# Reading a nanobody interface on bacterial acylphosphatase

Target, a bacterial acylphosphatase: MVVHLIISGRVQGVGYRQWLRRQAEARGVSGWVRNRLDETVEAVLAGEAAAVEAVAVAAMNGPLGAKVDRIDRRPAEAGAWNEGAQQQGFEIRPTV

Starting nanobody (VHH): EVQLVESGGGLVQAGGSLRLSCVASGITIRNSLMAWYRQPPGNERDWVATISKKAIMYADSVKGRFTVSRDNAKNTLYLQMNSLEPEDTATYYCWDYDNKIWGQGTLVTVSS

A model of the two together, with the target as the first chain:
């Protein structure tokens, strides 16, 4: 299962990306997370369906200090995240 | 004793609107993690949206057209569906993650 998330709210500058990586790693979910210049956080979650769902639900809460207002979720294309080492871990990517 | 009961489905023309209700009894949904799912004829049940205490997550396919809300006083979850398309034809279910219970479903048919 692979999903793409766009996370809106007070989600940058609050440790959100590092927190989400910990949630993913704890559940064996691979993928990546990054800030966007439009002040959203973008993530791709890949793994077993139950684990991916658990991380996506956790993302709705965020760390202490975050205020998540909305998440837009779509299926992600497998090729967009199957590149090399990203398949086996959860990465924080540069801001775009 | 614990039930979710959906209502508000029906036949509507493309471009139209419907508001679905999911009334909970035997539990309170005030802070519950709840979702809407839909099952198109002959297909698997698809996730539509999830609402938590703090936030709402939508499937991209319904973005900007569907809105989830909750009325704590009426113990009711709503799905406002606007700009309906034939591809939205399905039986719509509410789901309570905490109690692991489905509603019975309400049929929405969108004609062209």
């Amino acid at each position: 299962m692979v999903v793409h998330l766009i996370i809106s709210g007070r989600v940058q500058g609050v440790g959100y990306r590092q927190w989400l990586r910990r949630q993913a790693e704890a559940r064996g979910v691979s993928g990546w997370v990054r800030n966007r210049l439009d002040e959203t956080v973008e993530a791709v979650l890949a793994g077993e369906a139950a684990a991916v769902e658990a991380v996506a639900v956790a993302a709705m809460n965020g760390p202490l200090g975050a205020k998540v207002d909305r998440i837009d979720r779509r299926p992600a294309e497998a090729g967009a995240w199957n590149e090399g080492a990203q398949q086996q871990g959860f990465e924080i990517r540069p801001t775009v | 004793e614990v039930q979710l009961v959906e209502s508000g489905g029906g036949l509507v023309q493309a471009g139209g609107s419907l508001r679905l209700s999911c009334v909970a009894s035997g539990i309170t949904i005030r802070n519950s993690l709840m979702a809407w799912y839909r099952q198109p004829p002959g297909n698997e049940r698809d996730w539509v949206a999830t609402i938590s205490k703090k936030a709402i997550m939508y499937a991209d396919s319904v973005k900007g057209r569907f809105t989830v809300s909750r009325d704590n006083a009426k113990n009711t979850l709503y799905l406002q569906m606007n700009s309906l398309e034939p591809e939205d034809t399905a039986t719509y279910y509410c789901w309570d993650y905490d109690n692991k219970i489905w509603g019975q479903g309400t049929l929405v048919t969108v004609s062209s």

The site combined a target helix, carrying Glu53, Ala56, Val57 and Met60, with a strand running from Val68 to Arg74. The nanobody's Ile56, Tyr58 and Asp60 paired with that strand through backbone hydrogen bonds, while its Met57 lay against target Ala56, Met60, Ile71 and Arg73. Leu33 in CDR1 and Tyr97 in CDR3 reached the helix.

Every structure and binding outcome here was predicted by a model, and none was measured in an assay. Numbering is sequential along each chain rather than by an antibody scheme, and residues belong to the nanobody unless marked as the target's. Each mutant was made from, and compared with, the best design so far, called the template.

## The CDR2 strand and CDR3

On a quick pass, p.Ala55Pro/p.Met57Phe seemed to hurt predicted binding badly. Ala55 had rested against target Met60 and Val68, and Met57 had sat between helix and strand, but the mutant could not be placed reliably. Proline restricts the backbone and phenylalanine is wider and stiffer than methionine, so either could have spoiled the fit. Neither was kept.

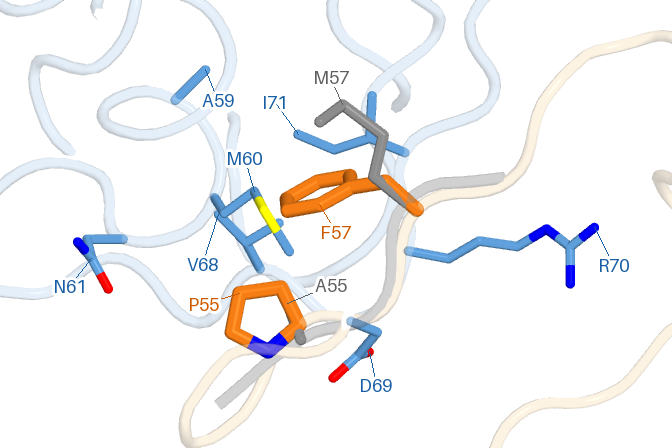
p.Ala55Pro/p.Met57Phe laid onto the template's pose near target Met60, Val68 and Ile71, with old side chains gray, new ones orange and target residues blue. These views use one predicted model apiece and draw its polar contacts as dashes; only those that persist from model to model count as bonds in the text.

The computed outcome of p.Lys100Glu was a less stable complex, and the template stayed. Lys100 in CDR3 had made no lasting contact with the target, yet reversing its charge left the binding mode uncertain. The contacts did not explain this loss.

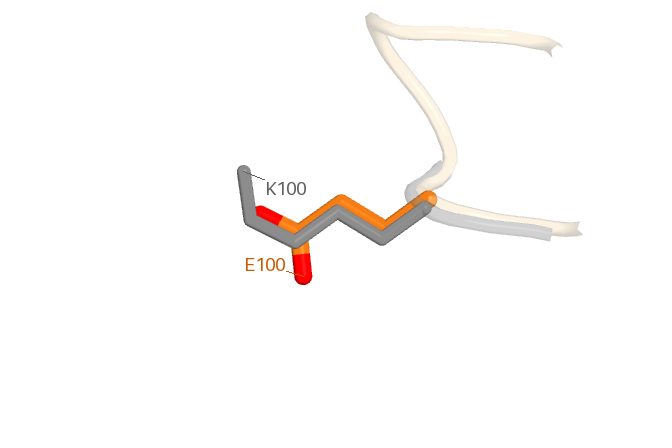
p.Lys100Glu laid onto the template's pose, with no target residue close enough to draw.

With p.Tyr58Ile, affinity was expected to increase greatly, and this mutant became the template. Tyr58 had leaned on target Arg70. Isoleucine gave up that contact but kept the backbone hydrogen bonds to target Ile71 and Arg73. The gain came even though Asp60 now sat near the like charge of target Asp72. Possibly the strand paired more comfortably without a bulky ring beside it.

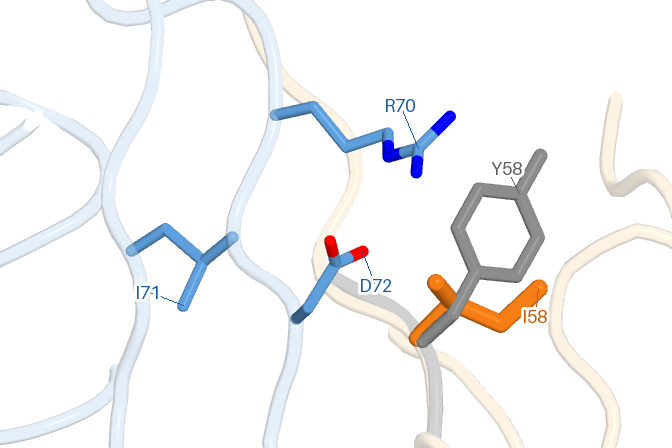
p.Tyr58Ile beside target Arg70, Ile71 and Asp72.

At a glance, p.Ile56Glu/p.Ile58Val seemed to hurt modelled binding severely, and it was dropped. Both positions kept their backbone bonds, with residue 56 pairing to target Asp69 and Ile71, and Glu56 even added a salt bridge to target Arg70. Meanwhile Ala55 traded its contact with target Met60 for one with target Asp69. Poorer hydrophobic packing, or glutamate's weaker preference for strands, may have outweighed the new charge pair.

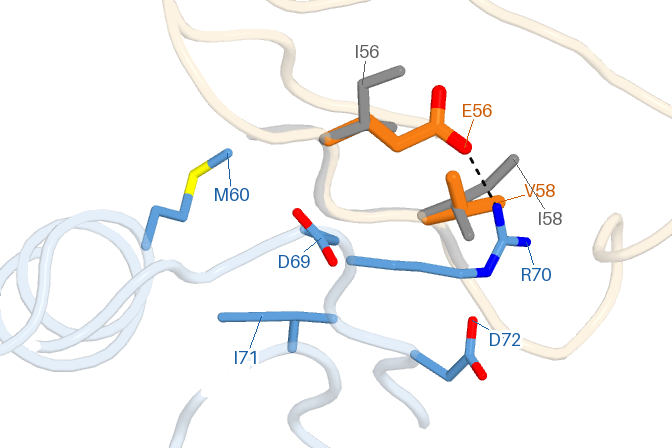
p.Ile56Glu/p.Ile58Val with target Met60 and the strand from Asp69 to Asp72.

In the model, p.Lys54His/p.Ile58Gln left the complex about as stable as before, so the template stood. His54 only grazed target Val68, as lysine had, and also brushed target Asp69. Gln58 preserved the backbone pairing and added a hydrogen bond to target Arg70. This suggested that position 58 did not strictly need a hydrophobic or branched side chain.

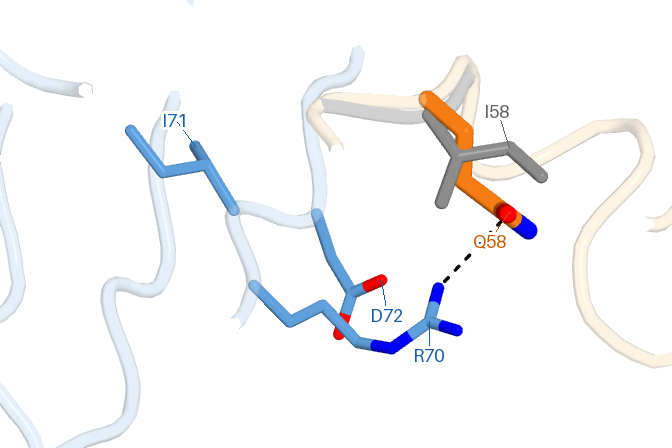
p.Ile58Gln beside target Arg70, Ile71 and Asp72.

After p.Tyr97Phe, affinity was predicted to fall sharply, and tyrosine was retained. Tyr97 had hydrogen-bonded to target Glu53 and lain against target Val57, whereas Phe97 made only a glancing contact with that glutamate. The two side chains differ by just a hydroxyl, which probably helped hold the ring against the helix in this template.

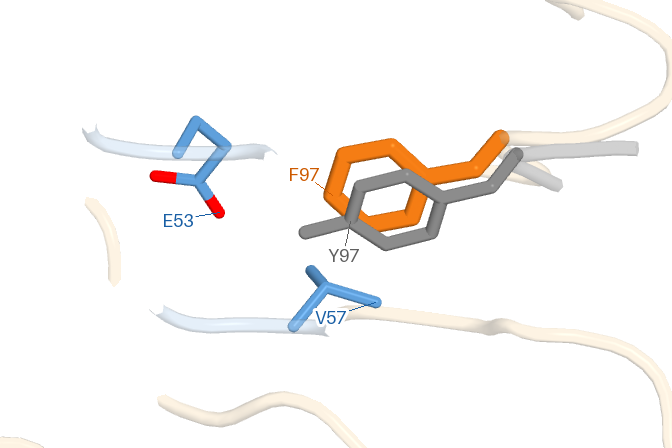
p.Tyr97Phe with target Glu53 and Val57.

## CDR1 and CDR2 around the helix

A quick look at p.Thr28Ser/p.Ser52Asn showed better predicted binding, and both changes entered the template. Residue 28 had no steady contact before or after. Ser52 had scarcely reached target Met60, but the longer asparagine packed against it and hydrogen-bonded to target Asn61. That made position 52 the likelier source of the gain, although the changes were not tested separately.

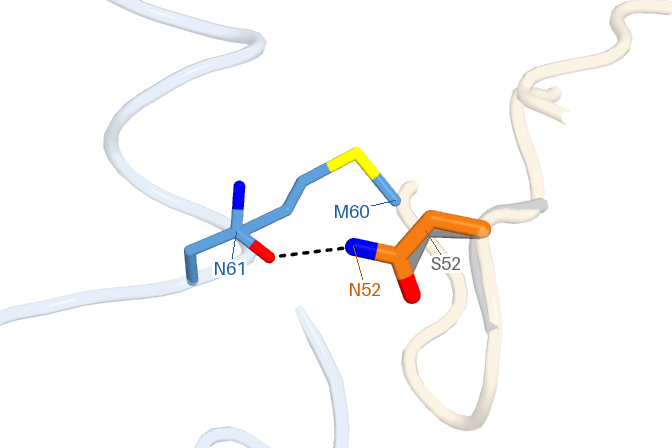
p.Ser52Asn with target Met60 and Asn61.

The modelled outcome of p.Lys54Arg/p.Ala55Gly was a strongly destabilized complex, and the pair was discarded. Lys54 had only skimmed target Asp69, while Ala55 had packed against target Met60 and Val68. The mutant had no dependable placement. Glycine removes a methyl group and loosens the backbone, a plausible cause, though the arginine could also have contributed.

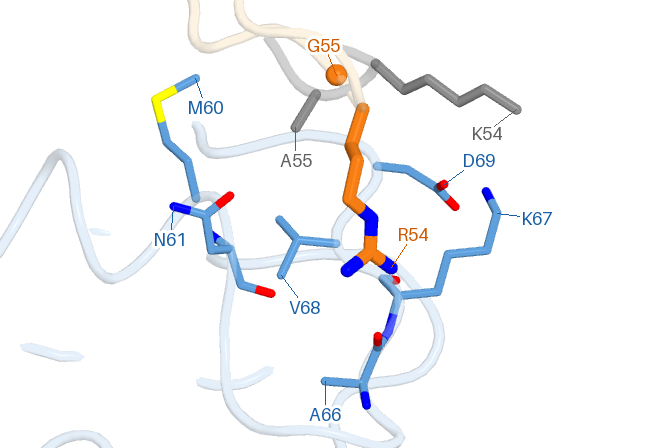
p.Lys54Arg/p.Ala55Gly laid onto the template's pose near target Met60, Val68 and Asp69.

With p.Leu33Asn/p.Asn52Gly, affinity was expected to stay put, and the template was unchanged. Asn33 still lay against target Val57, as leucine had. Gly52 lost the bond to target Asn61 and most of the contact with target Met60, while Ile56 picked up packing against target Arg70, perhaps in compensation. The Asn52 hydrogen bond therefore looked dispensable, at least in this combination.

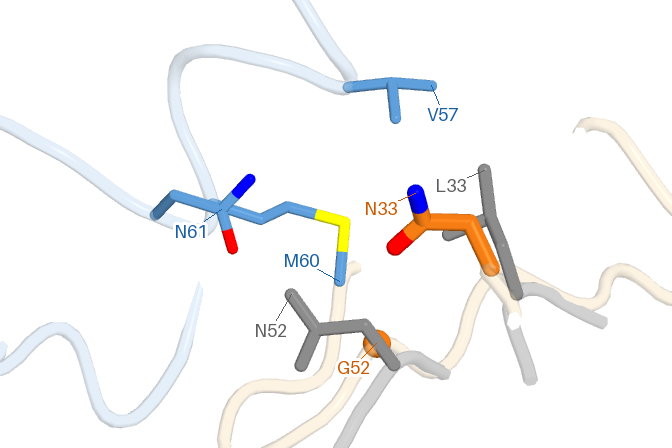
p.Leu33Asn/p.Asn52Gly with target Val57, Met60 and Asn61.

On a quick pass, p.Ile51Leu/p.Ala59Arg seemed binding-neutral in the prediction and was not adopted. Residue 51 remained at the fringe of target Met60. Arg59 brushed target Arg73, as alanine had, and now target Pro75 too. Such marginal contacts may explain the tolerance. Ala55 also lost its packing against target Met60, so losing that contact was not always costly.

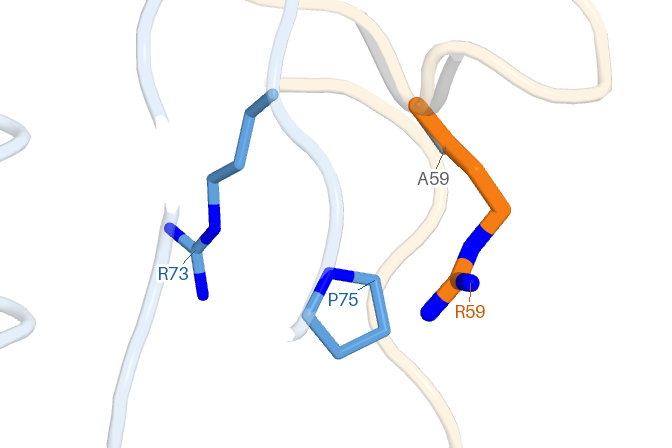
p.Ala59Arg with target Arg73 and Pro75.

As computed, p.Ser32Arg/p.Leu33Asn left the complex's stability essentially unchanged, and the template stayed. Neither serine nor arginine at position 32 engaged the target steadily, and Asn33 only grazed target Val57 where leucine had packed. A large hydrophobic side chain at position 33 thus appeared optional.

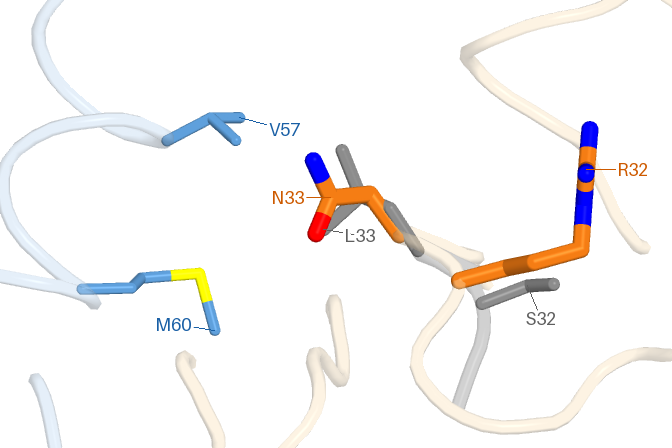
p.Ser32Arg/p.Leu33Asn with target Val57 and Met60.

## The strand edge and the neighboring hydrophobic patch

After p.Asn52Thr/p.Ile56Asp, affinity was predicted to decrease steeply, and the mutant was set aside. Asn52 had engaged target Met60 and Asn61, and Ile56 had paired with target Asp69 and Ile71, but now no convincing complex emerged. Aspartate is a poor strand former and would put a negative charge near target Asp69. That offered one explanation, with threonine's share unresolved.

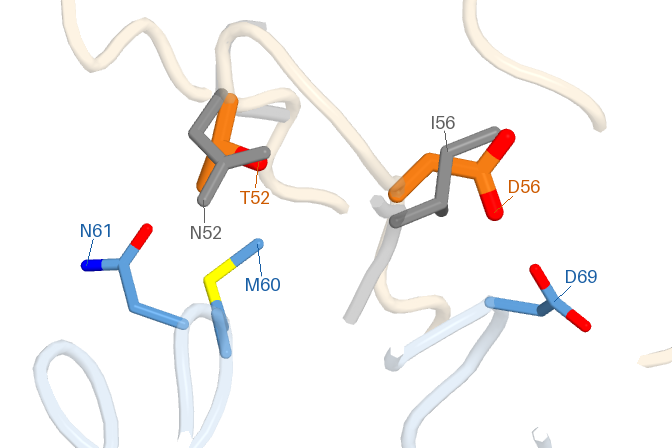
p.Asn52Thr/p.Ile56Asp laid onto the template's pose near target Met60, Asn61 and Asp69.

A first look at p.Leu33Arg/p.Met57Ile showed far weaker predicted binding, and neither change was carried forward. The model could not settle on a placement. Arginine brought bulk and charge to where leucine had met target Val57. Isoleucine, branched close to the backbone, may have been unable to follow methionine's path among target Ala56, Met60, Ile71 and Arg73. Either change could have been responsible.

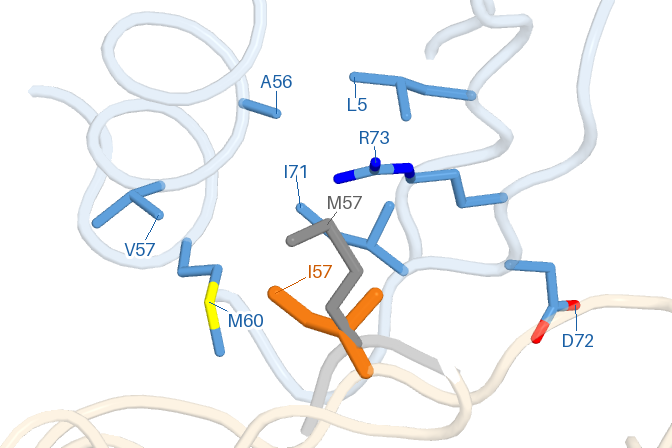
p.Met57Ile laid onto the template's pose among target Leu5, Ala56, Met60, Ile71 and Arg73.

The predicted outcome of p.Leu33Val/p.Ile56Leu was a more stable complex, and this mutant became the template. Val33 kept the packing against target Val57, and Leu56 kept the backbone bonds to target Asp69 and Ile71. Both changes preserved hydrophobic character while altering shape, but the unchanged contacts did not reveal why the pair helped.

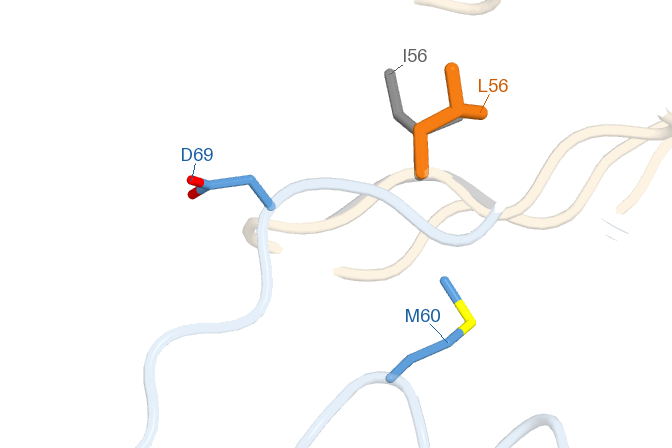
p.Ile56Leu with target Met60 and Asp69.

With p.Ala55Glu/p.Ala59Tyr, affinity was expected to drop heavily, so the template was kept. Ala55 had nestled against target Met60 and Val68, and Ala59 had hardly reached target Arg73. The mutant gave no trustworthy arrangement. Glutamate probably suited that hydrophobic spot poorly, especially near target Asp69, although an effect of the tyrosine could not be excluded.

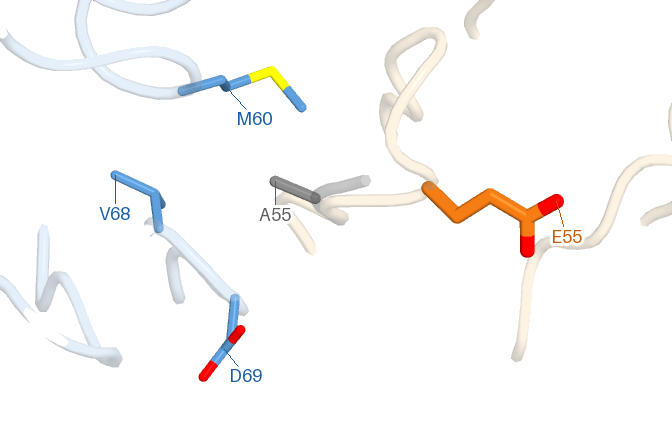
p.Ala55Glu laid onto the template's pose near target Met60, Val68 and Asp69.

On a quick pass, p.Asn52Asp/p.Ile58Leu seemed to hurt computed binding greatly, and it was not kept. Asn52 had contacted target Met60 and Asn61, and Ile58 had paired with target Ile71 and Arg73, whereas the mutant's position was uncertain. Aspartate swaps asparagine's hydrogen-bond donor for a charge, and leucine favors strands less than isoleucine does. Since glutamine had been tolerated at position 58, the new charge seemed the stronger suspect.

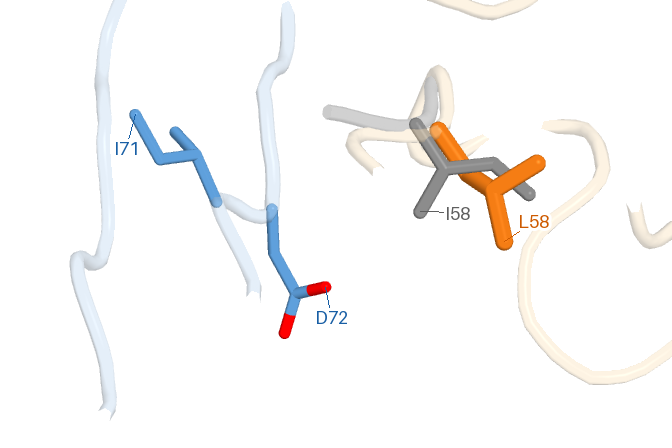
p.Ile58Leu laid onto the template's pose beside target Ile71 and Asp72.

## The whole interface

The best design carried p.Thr28Ser/p.Leu33Val/p.Ser52Asn/p.Ile56Leu/p.Tyr58Ile. It was predicted to bind far better than the starting nanobody, with a confidently modelled interface.

Final nanobody: EVQLVESGGGLVQAGGSLRLSCVASGISIRNSVMAWYRQPPGNERDWVATINKKALMIADSVKGRFTVSRDNAKNTLYLQMNSLEPEDTATYYCWDYDNKIWGQGTLVTVSS

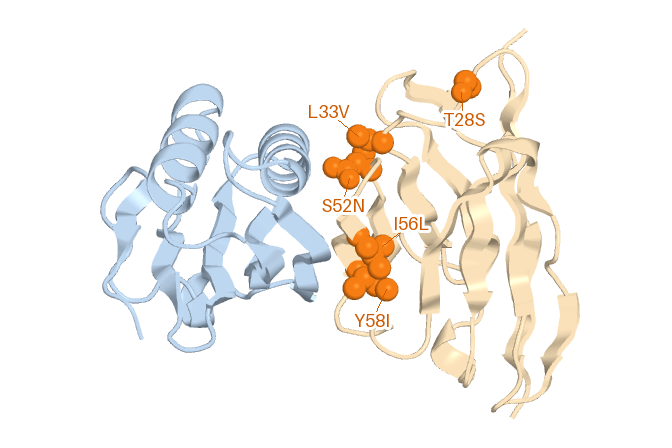
The whole final complex, with the target pale blue, the nanobody pale orange and side chains that differ from the start as orange spheres.

The predictions favored a binder that paired its backbone, at positions 56, 58 and 60, with target Asp69, Ile71 and Arg73. Position 56 did well with leucine or isoleucine. Position 58 did much better with isoleucine than tyrosine, and also accepted glutamine in a double mutant. The framework supported this edge, with Trp47 against target Arg73, Asp60 against target Arg74, and Lys63 salt-bridged to target Asp72.

Around target Met60, the favored set was Thr50, a neutral Asn52 reaching target Asn61, a small Ala55 and a flexible, hydrophobic Met57. Target Val57 was covered by valine at the fairly tolerant position 33 and by Tyr97. That tyrosine was worth keeping over phenylalanine, although its hydrogen bond to target Glu53 was absent from the final model.

The predictions argued against removing the Tyr97 hydroxyl or making Lys100 acidic. Every mutant that put an acidic residue at 52, 55 or 56, or replaced Ala55 or Met57, also fared far worse, though all of those were double mutants and the blame could not be assigned singly. Neither mutant that added a polar contact to target Arg70 improved predicted binding.